The target was the PHD finger protein ALFIN-LIKE from Lolium.

Target sequence: MSKVHAAFKEFQHRRDGLIKALTANLDTIIEEAKKIGKETPYDQRKCLWGLEDKSWELRHAEYPCSEAPPQPEPLPPFEEGMSLIEWTRIVADFSYAWLATFSAYLSSSFTLEERKELLKEIRTLPLMRDVVVLEDKYTS

Starting minibinder sequence: MPLSPEFREAAERAAQKILEHLNEKKPDLGWRIVRAYPVGDFVFFFVSSKDSVLLLEFEGDEDGDIRYTIYPLSA

Predicted structure:
């Protein structure tokens, strides 16, 4: 198995976990997000992580440290007038941004051709914000 | 090639100009930088709109010029 194929498999597994969080487990994520206000200390905010075993986890945010792996953006607070669908799409975009950045971090030693191959594979997958919108829970 | 603060700033300015152009053509899309990350000799910008995502890859050369590549990350 090439290192590109292995990196793409990890990407897919972490993506699967994030999708579960934002579809099947969305109520849990929302309950945690409702606890976040503008005055919530940074290290008490939660970040949504996709894991290699296709699961997800909420972790307290950590202050940036040089050479640390990329951390997902903390869950945004609900703003007045923001719909559940709008909030969920924002989190899906944050999750995809983290996932792409994390994959770039893990593949920093790849050649240009290896990186192009990985990104080509990644782009074959539907955007996370489109997948979470297709859930019947939000379209009825 | 080493990443300097000057390169990172120039790359961000270039990325913002690309987004300004995209938003001028179709303002309803709302192109924005979601995340920036230095990786090796590159700076990557993950940028998003209502219907699309792109990864912008910036690399500097020794003459101070910036080269970039746009990778679509959506179908």
């Amino acid at each position: 198995m090439s290192k590109v194929h292995a990196a793409f498999k990890e990407f897919q597994h972490r993506r699967d976990g994030l999708i579960k969080a934002l579809t099947a487990n969305l109520d849990t994520i929302i309950e945690e997000a409702k606890k976040i206000g503008k005055e919530t200390p940074y290290d008490q905010r939660k970040c949504l992580w996709g894991l290699e075993d296709k699961s997800w986890e909420l972790r307290h945010a950590e202050y940036p440290c040089s050479e640390a792996p990329p951390q997902p953006e903390p869950l945004p607070p609900f703003e007045e007038g923001m719909s559940l669908i709008e909030w969920t799409r924002i989190v899906a975009d944050f999750s995809y941004a983290w996932l792409a950045t994390f994959s770039a971090y893990l593949s920093s030693s790849f050649t240009l051709e290896e990186r192009k191959e990985l990104l080509k594979e990644i782009r074959t997958l539907p955007l996370m914000r489109d997948v979470v919108v297709l859930e019947d829970k939000y379209t009825s | 090639m080493p990443l300097s603060p000057e390169f990172r700033e120039a790359a961000e300015r270039a990325a913002q100009k690309i987004l300004e152009h995209l938003n001028e053509k179709k303002p309803d899309l709302g192109w924005r930088i979601v995340r920036a990350y230095p990786v090796g000799d590159f700076v990557f910008f993950f940028v998003s709109s209502k219907d699309s995502v792109l990864l912008l890859e910036f690399e500097g050369d020794e003459d101070g010029d910036i080269r970039y590549t746009i990778y679509p990350l959506s179908a």

All structures and outcomes described here were predicted by computation, and none was checked by experiment.

## Step 1: Position 37

Under p.Tyr37Ser, predicted affinity for the target rose sharply, and the variant became the current lead. Tyr37, on the binder's first strand, had rested against target Pro70 and Thr101. Serine kept only Thr101, but its neighbours gained contacts: binder Val34 met target Asp93, and binder Arg35 met target Ala97 and Trp98. Removing the bulky ring probably let the strand settle against this target helix.

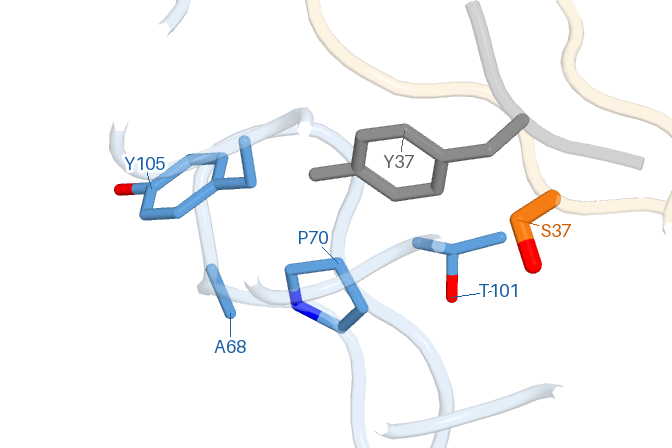
The p.Tyr37Ser site, with the old side chain in gray, the new one in orange, and target Ala68, Pro70, Thr101 and Tyr105 in blue. Only one of the repeated predictions is pictured each time, with dashes for its possible hydrogen bonds; the text counts only contacts that most of the models share.

## Step 2: Positions 71 and 75

The p.Tyr71Gln + p.Ala75Leu variant was predicted to bind less tightly than the current lead and was set aside. On the binder's fourth strand, Tyr71 had touched target Leu112, Arg115 and Leu119, whereas glutamine reached only Leu119. Leucine at the binder's C terminus merely grazed target Arg123 and Thr124. Binder Leu73 also lost target Leu119, although contacts with target Thr101 and Ala104 appeared elsewhere. Neither substitution could be blamed individually.

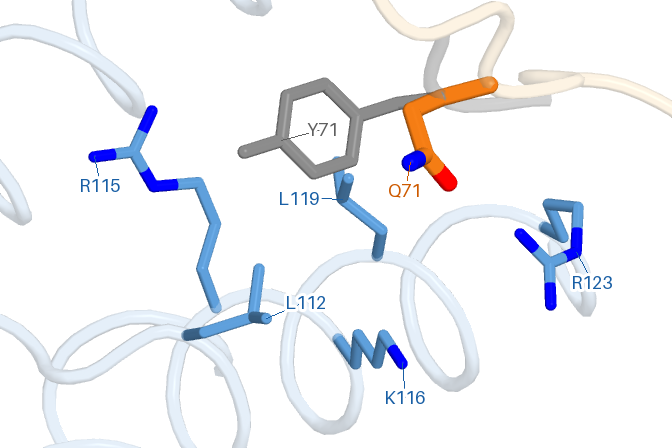
The p.Tyr71Gln site with target Leu112, Arg115, Lys116, Leu119 and Arg123.

## Step 3: Position 37

Incorporating p.Ser37Leu reduced predicted affinity, so serine stayed. Leucine restored the contact with target Pro70, but binder Val34 and Arg35 lost the packing they had gained in step 1. Two large side chains had now behaved alike, suggesting that bulk here reached Pro70 at the expense of the rest of the strand.

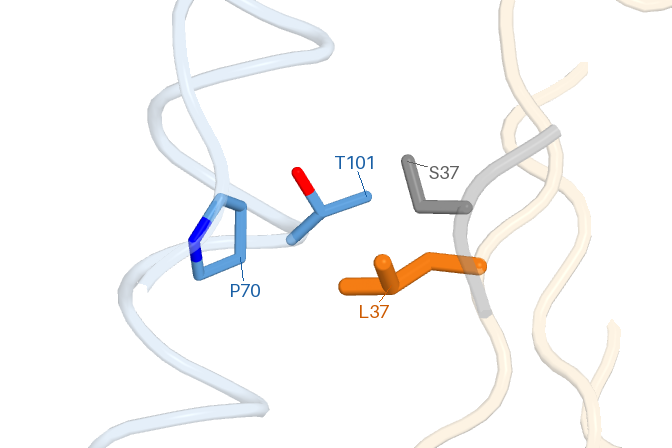
The p.Ser37Leu site with target Pro70 and Thr101.

## Step 4: Position 73

On the prediction, I'd call p.Leu73Thr a loser for binding, and it was dropped. Leu73, in the binder's tail, had packed against target Leu119 and made a backbone hydrogen bond to target Tyr96. Threonine lay against target Leu127 instead, and the whole binder shifted, exchanging several contacts along its strands. The shorter, more polar side chain may have anchored the tail less well.

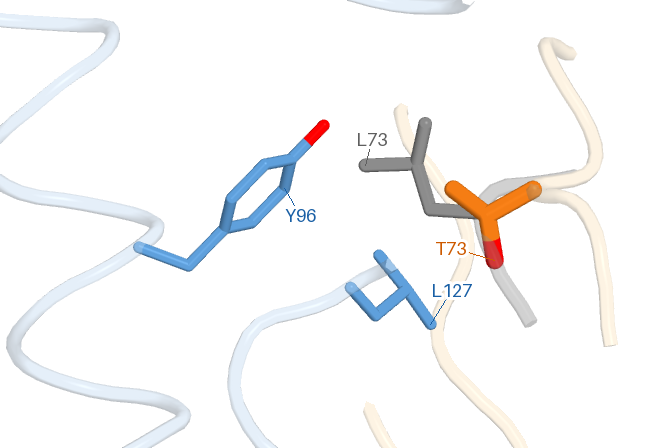
The p.Leu73Thr site with target Tyr96 and Leu127, the old binder superimposed on the new pose.

## Step 5: Position 71

Under p.Tyr71Phe, computed affinity held roughly steady, and the current lead was unchanged. Phenylalanine, which lacks tyrosine's hydroxyl, kept target Leu119 but gave up target Leu112 and Arg115. Those two contacts therefore seemed to contribute little from this position.

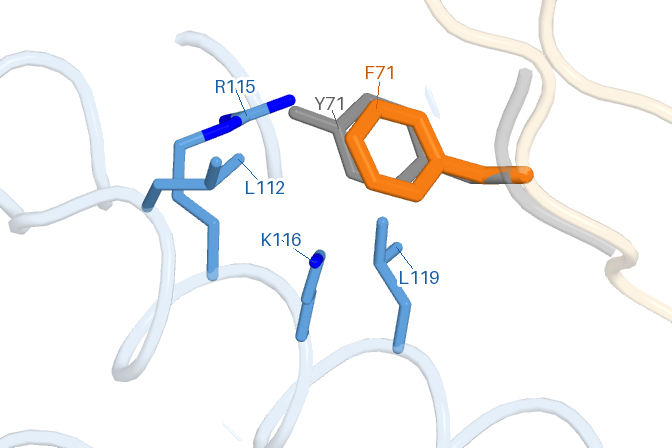
The p.Tyr71Phe site with target Leu112, Arg115, Lys116 and Leu119.

## Step 6: Position 50

Taken alone, the p.Lys50Asn variant was expected to bind about as tightly as the current lead, and it was not adopted. Both residues in this binder loop hydrogen-bonded to target Arg129 through the backbone. A main-chain bond can survive a change of side chain, which probably explained the tolerance.

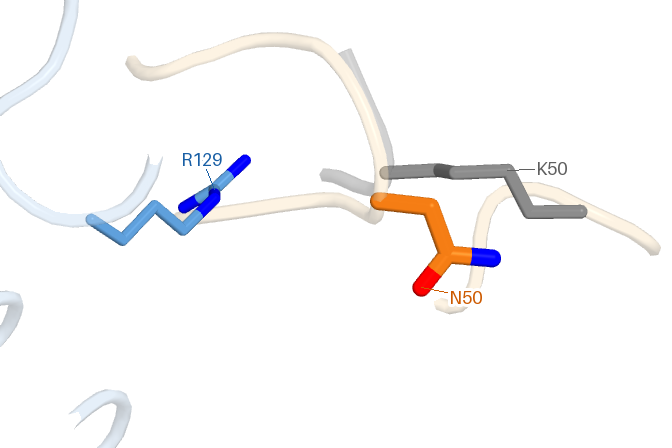
The p.Lys50Asn site with target Arg129.

## Step 7: Positions 71 and 75

Incorporating p.Tyr71Asn + p.Ala75Asn boosted predicted affinity, and both entered the current lead. Binder Asn71 retained only target Leu119, and binder Leu73 lost its contact with that residue, much as in step 2. At the binder's terminus, however, Asn75 hydrogen-bonded to the backbone of target Arg123, which alanine had hardly reached. An amide suits an exposed backbone group, so this bond was a plausible contributor, but neither substitution was tried alone.

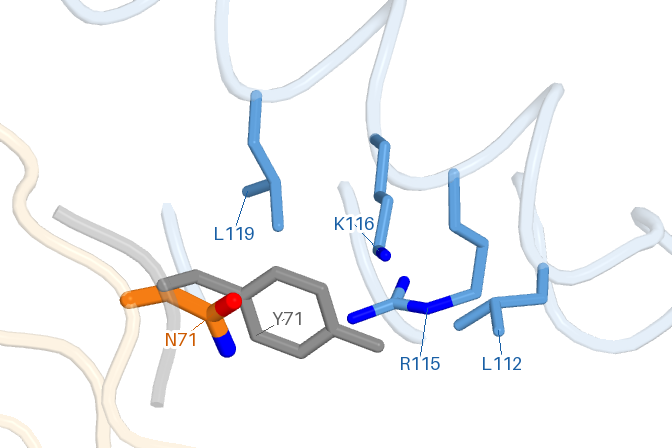
The p.Tyr71Asn site with target Leu112, Arg115, Lys116 and Leu119.

## Step 8: Position 46

I'd call p.Phe46Val a winner for predicted binding, and it was carried forward. Phe46, on the binder's second strand, had covered target Tyr96, Ala97 and Ala100. Valine touched only Ala97, which binder Val34 now reached as well. Alanines give a helix a shallow face, and a compact hydrophobic residue may have let the sheet lie against it more comfortably than a ring did.

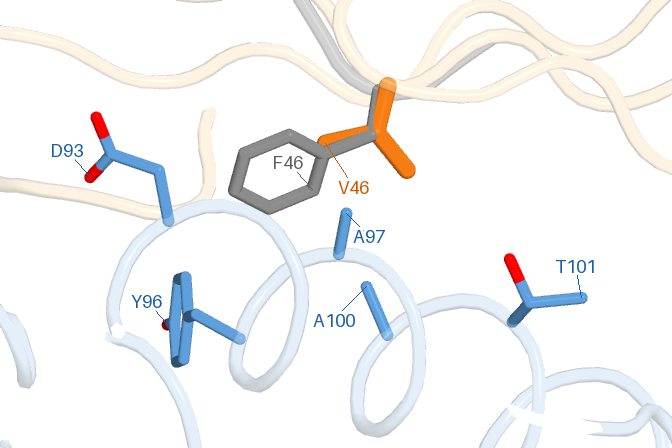
The p.Phe46Val site with target Asp93, Tyr96, Ala97, Ala100 and Thr101.

## Step 9: Position 74

Under p.Ser74Asn, modelled affinity stayed about level, and serine was retained. In the binder's tail, either small polar residue leaned on target Leu127, and the amide found no new partner.

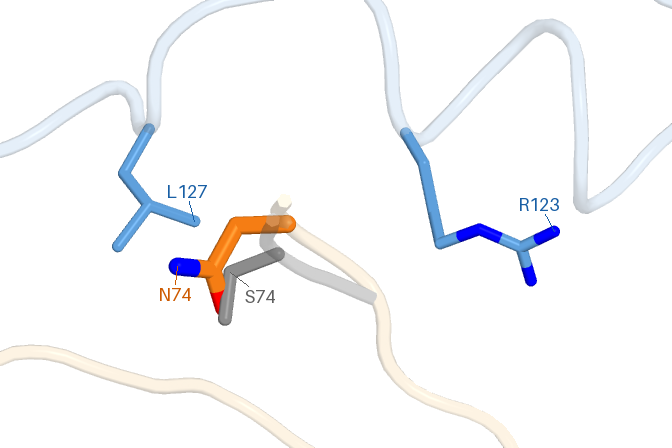
The p.Ser74Asn site with target Arg123 and Leu127.

## Step 10: Position 51

Taken alone, the p.Asp51Arg variant was predicted to bind less tightly than the current lead and was discarded. Old and new residues in this binder loop both only brushed target Leu127 and Arg129, so direct contacts did not explain the loss. Replacing a negative charge with a positive one near Arg129 may have been unfavorable at longer range.

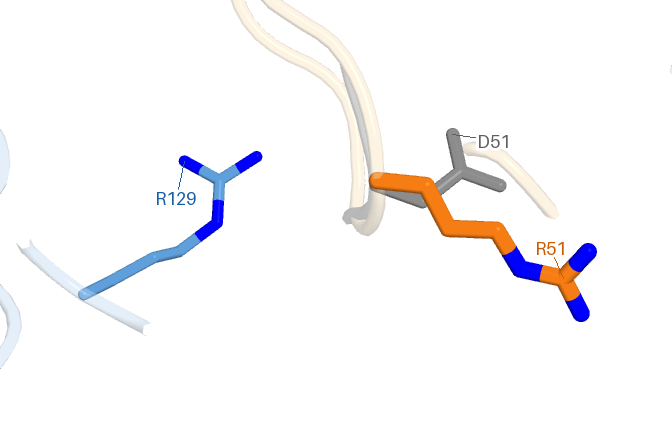
The p.Asp51Arg site with target Arg129.

## Step 11: Position 37

Incorporating p.Ser37Leu, this time into the updated lead, greatly reduced predicted affinity, and serine again stayed. Leucine once more added target Pro70 to the Thr101 contact. Meanwhile binder Arg35 lost a salt bridge with target Glu73, and binder Val39 lost target Tyr105. The substitution cost more than in step 3, perhaps because it now disrupted a charge pair.

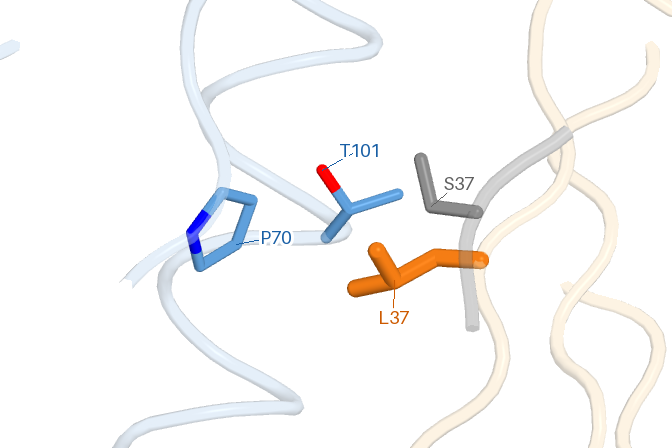
The p.Ser37Leu site with target Pro70 and Thr101.

## Step 12: Position 75

I'd call p.Asn75Asp about neutral for predicted binding, and it was not kept. In the model of the current lead, binder Asn75 now made only glancing contact with target Arg123. Aspartate formed a salt bridge with that arginine, but binder Pro72 lost its backbone hydrogen bond to it. Gain and loss may have cancelled.

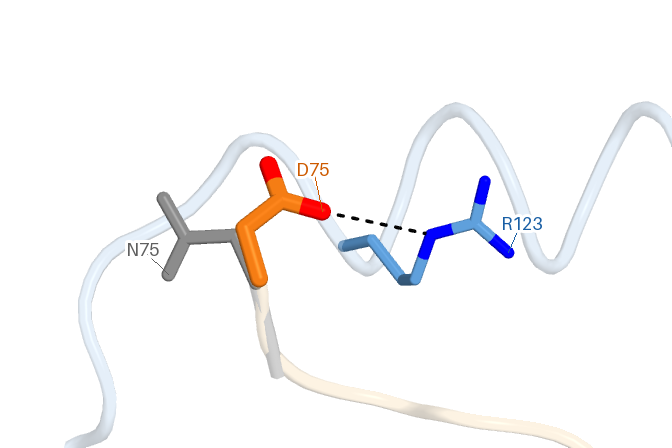
The p.Asn75Asp site with target Arg123.

## Step 13: Position 35

Under p.Arg35Asp, predicted affinity fell steeply, and the current lead stood. From the binder's first strand, Arg35 had formed a salt bridge with target Glu73, hydrogen-bonded to target Thr101 and the backbone of target Gln71, and packed against target Ala97 and Trp98. Arginine can do all this because it carries a charged hydrogen-bond donor on a long aliphatic stem. Aspartate lost these interactions and put a negative charge near Glu73, probably adding repulsion.

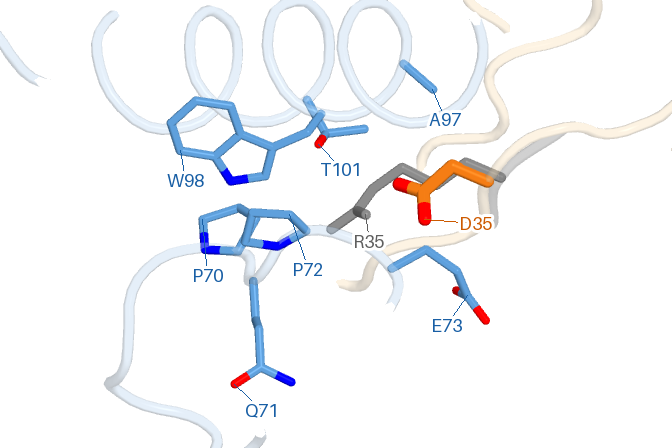
The p.Arg35Asp site with target Gln71, Glu73, Ala97, Trp98 and Thr101.

## Step 14: Position 53

Taken alone, the p.Val53Met variant was predicted to bind more tightly than the current lead, and replaced it. On the binder's third strand, valine had touched target Tyr96 and Leu127. Methionine kept both and extended to target Asp93, suggesting that this site had room for a longer, flexible side chain. Backbone hydrogen bonds also formed from binder Ser52 to target Arg129 and from binder Asn75 to target Arg123, while binder Leu73 traded its bond to target Tyr96 for packing against target Ala100.

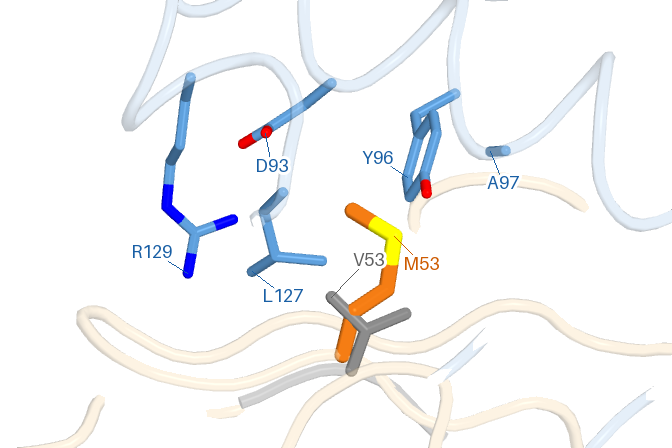
The p.Val53Met site with target Asp93, Tyr96, Ala97, Leu127 and Arg129.

## Step 15: Position 73

Incorporating p.Leu73Pro cut computed affinity severely, so leucine remained. Proline left target Ala100 and scarcely reached target Arg123. Some new packing appeared along the sheet, but binder Ser37, Ser48 and Ser74 lost target Thr101, Arg129 and Leu127, respectively. Proline restricts the backbone and lacks an amide hydrogen, so it may have reshaped the tail as well as removing leucine's anchoring contact.

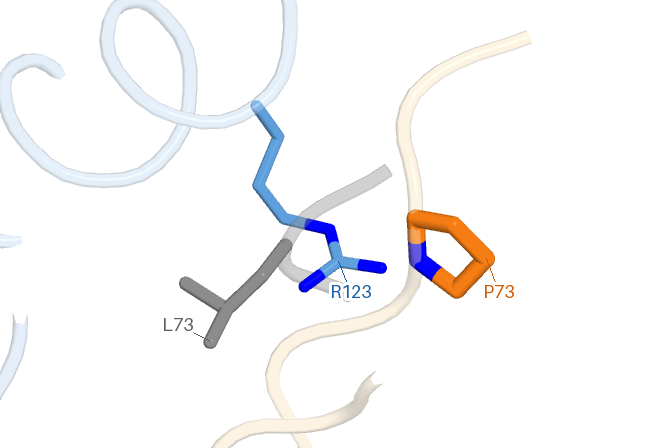
The p.Leu73Pro site with target Arg123, the old binder superimposed on the new pose.

## Step 16: Positions 35 and 46

I'd call p.Arg35His + p.Val46Leu a loser for predicted binding, and neither was retained. Histidine lay against target Ala97, Trp98 and Thr101 but made neither arginine's salt bridge nor its hydrogen bonds. Leucine, like valine, touched target Ala97. Elsewhere, binder Met53 gained Ala97, binder Ser37 lost Thr101, and binder Asn75 lost its main-chain bond to target Arg123. The missing polar contacts were a plausible cause, although the two substitutions were not separated.

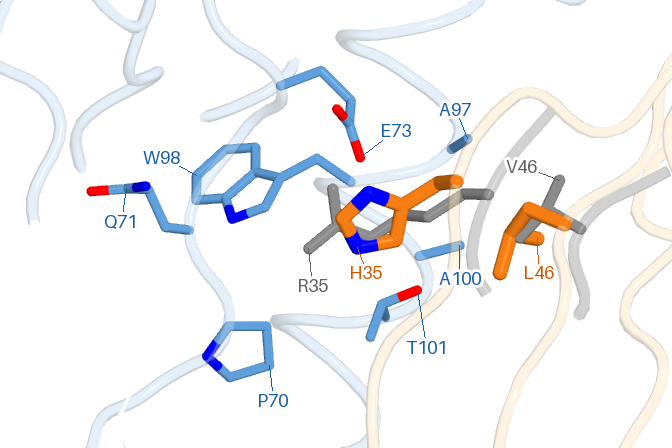
The p.Arg35His + p.Val46Leu sites with target Gln71, Glu73, Ala97, Trp98, Ala100 and Thr101.

## Step 17: Position 35

Under p.Arg35Lys, predicted affinity was essentially unchanged, and arginine stayed. Lysine preserved the salt bridge with target Glu73, the bond to the target Gln71 backbone and the packing against target Ala97 and Trp98. The hydrogen bond to target Thr101 disappeared, as did the salt bridge between binder Arg32 and target Asp93, while binder Met53 gained Ala97. A long, positive side chain thus appeared sufficient here.

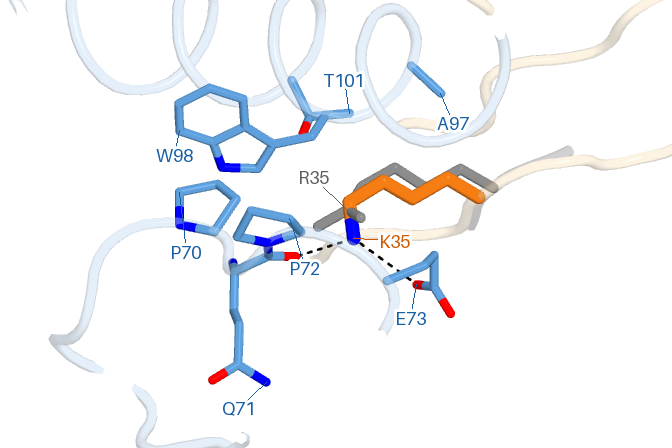
The p.Arg35Lys site with target Gln71, Glu73, Ala97, Trp98 and Thr101.

## Step 18: Position 35

Taken alone, the p.Arg35Trp variant was expected to bind far less tightly than the current lead and was rejected. Tryptophan pressed against target Pro72, Glu73, Ala97 and Trp98 without forming a salt bridge or hydrogen bond. Binder Val34 and Ser37 also lost target Ala97 and Thr101, respectively. Aromatic surface apparently could not replace the charge, and the rigid ring may have crowded the strand.

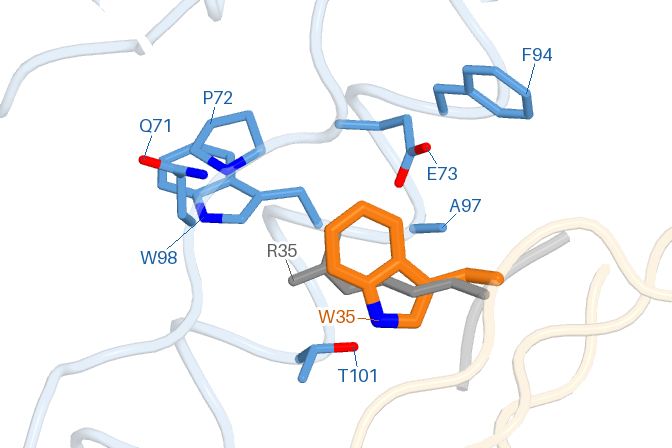
The p.Arg35Trp site with target Gln71, Pro72, Glu73, Ala97, Trp98 and Thr101.

## The resulting design

The best design was the lead from step 14, carrying p.Tyr37Ser + p.Phe46Val + p.Val53Met + p.Tyr71Asn + p.Ala75Asn. It was predicted to bind far better than the starting minibinder, and its interface was modelled with confidence.

Final sequence: MPLSPEFREAAERAAQKILEHLNEKKPDLGWRIVRASPVGDFVFFVVSSKDSMLLLEFEGDEDGDIRYTINPLSN

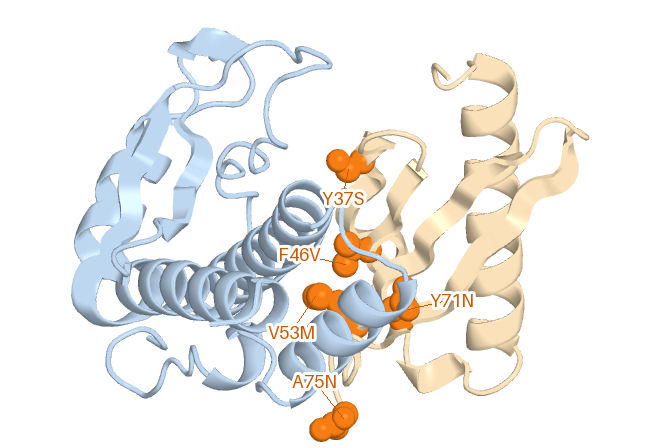
The whole final complex, with the target in pale blue, the binder in pale orange and the side chains that differ from the start as orange spheres.

The predictions favored a binder sheet fitted closely to the target helix around Ala97 and Thr101. Binder position 35 needed a long, positive side chain, arginine or lysine, to reach target Glu73 and the Gln71 backbone while lying across Ala97 and Trp98. Nearby, compact binder residues did best, with serine at 37 and valine at 46, whereas position 53 benefited from methionine's reach across target Asp93, Tyr96 and Leu127. Toward the binder's C terminus, the models preferred leucine at 73 and asparagines at 71 and 75, the latter supported only as a pair. Hydrogen bonds from binder residues 48 to 50 and 52 held target Arg129, mostly through the backbone. Binder Arg32 and Glu57 paired with target Asp93 and Arg115, although neither was varied.

The predictions disfavored bulk at binder position 37, an acidic or large aromatic residue at 35, arginine at 51, and threonine or proline at 73. On this surface, a larger side chain was worth having only when its neighbours could keep their own hold on the target.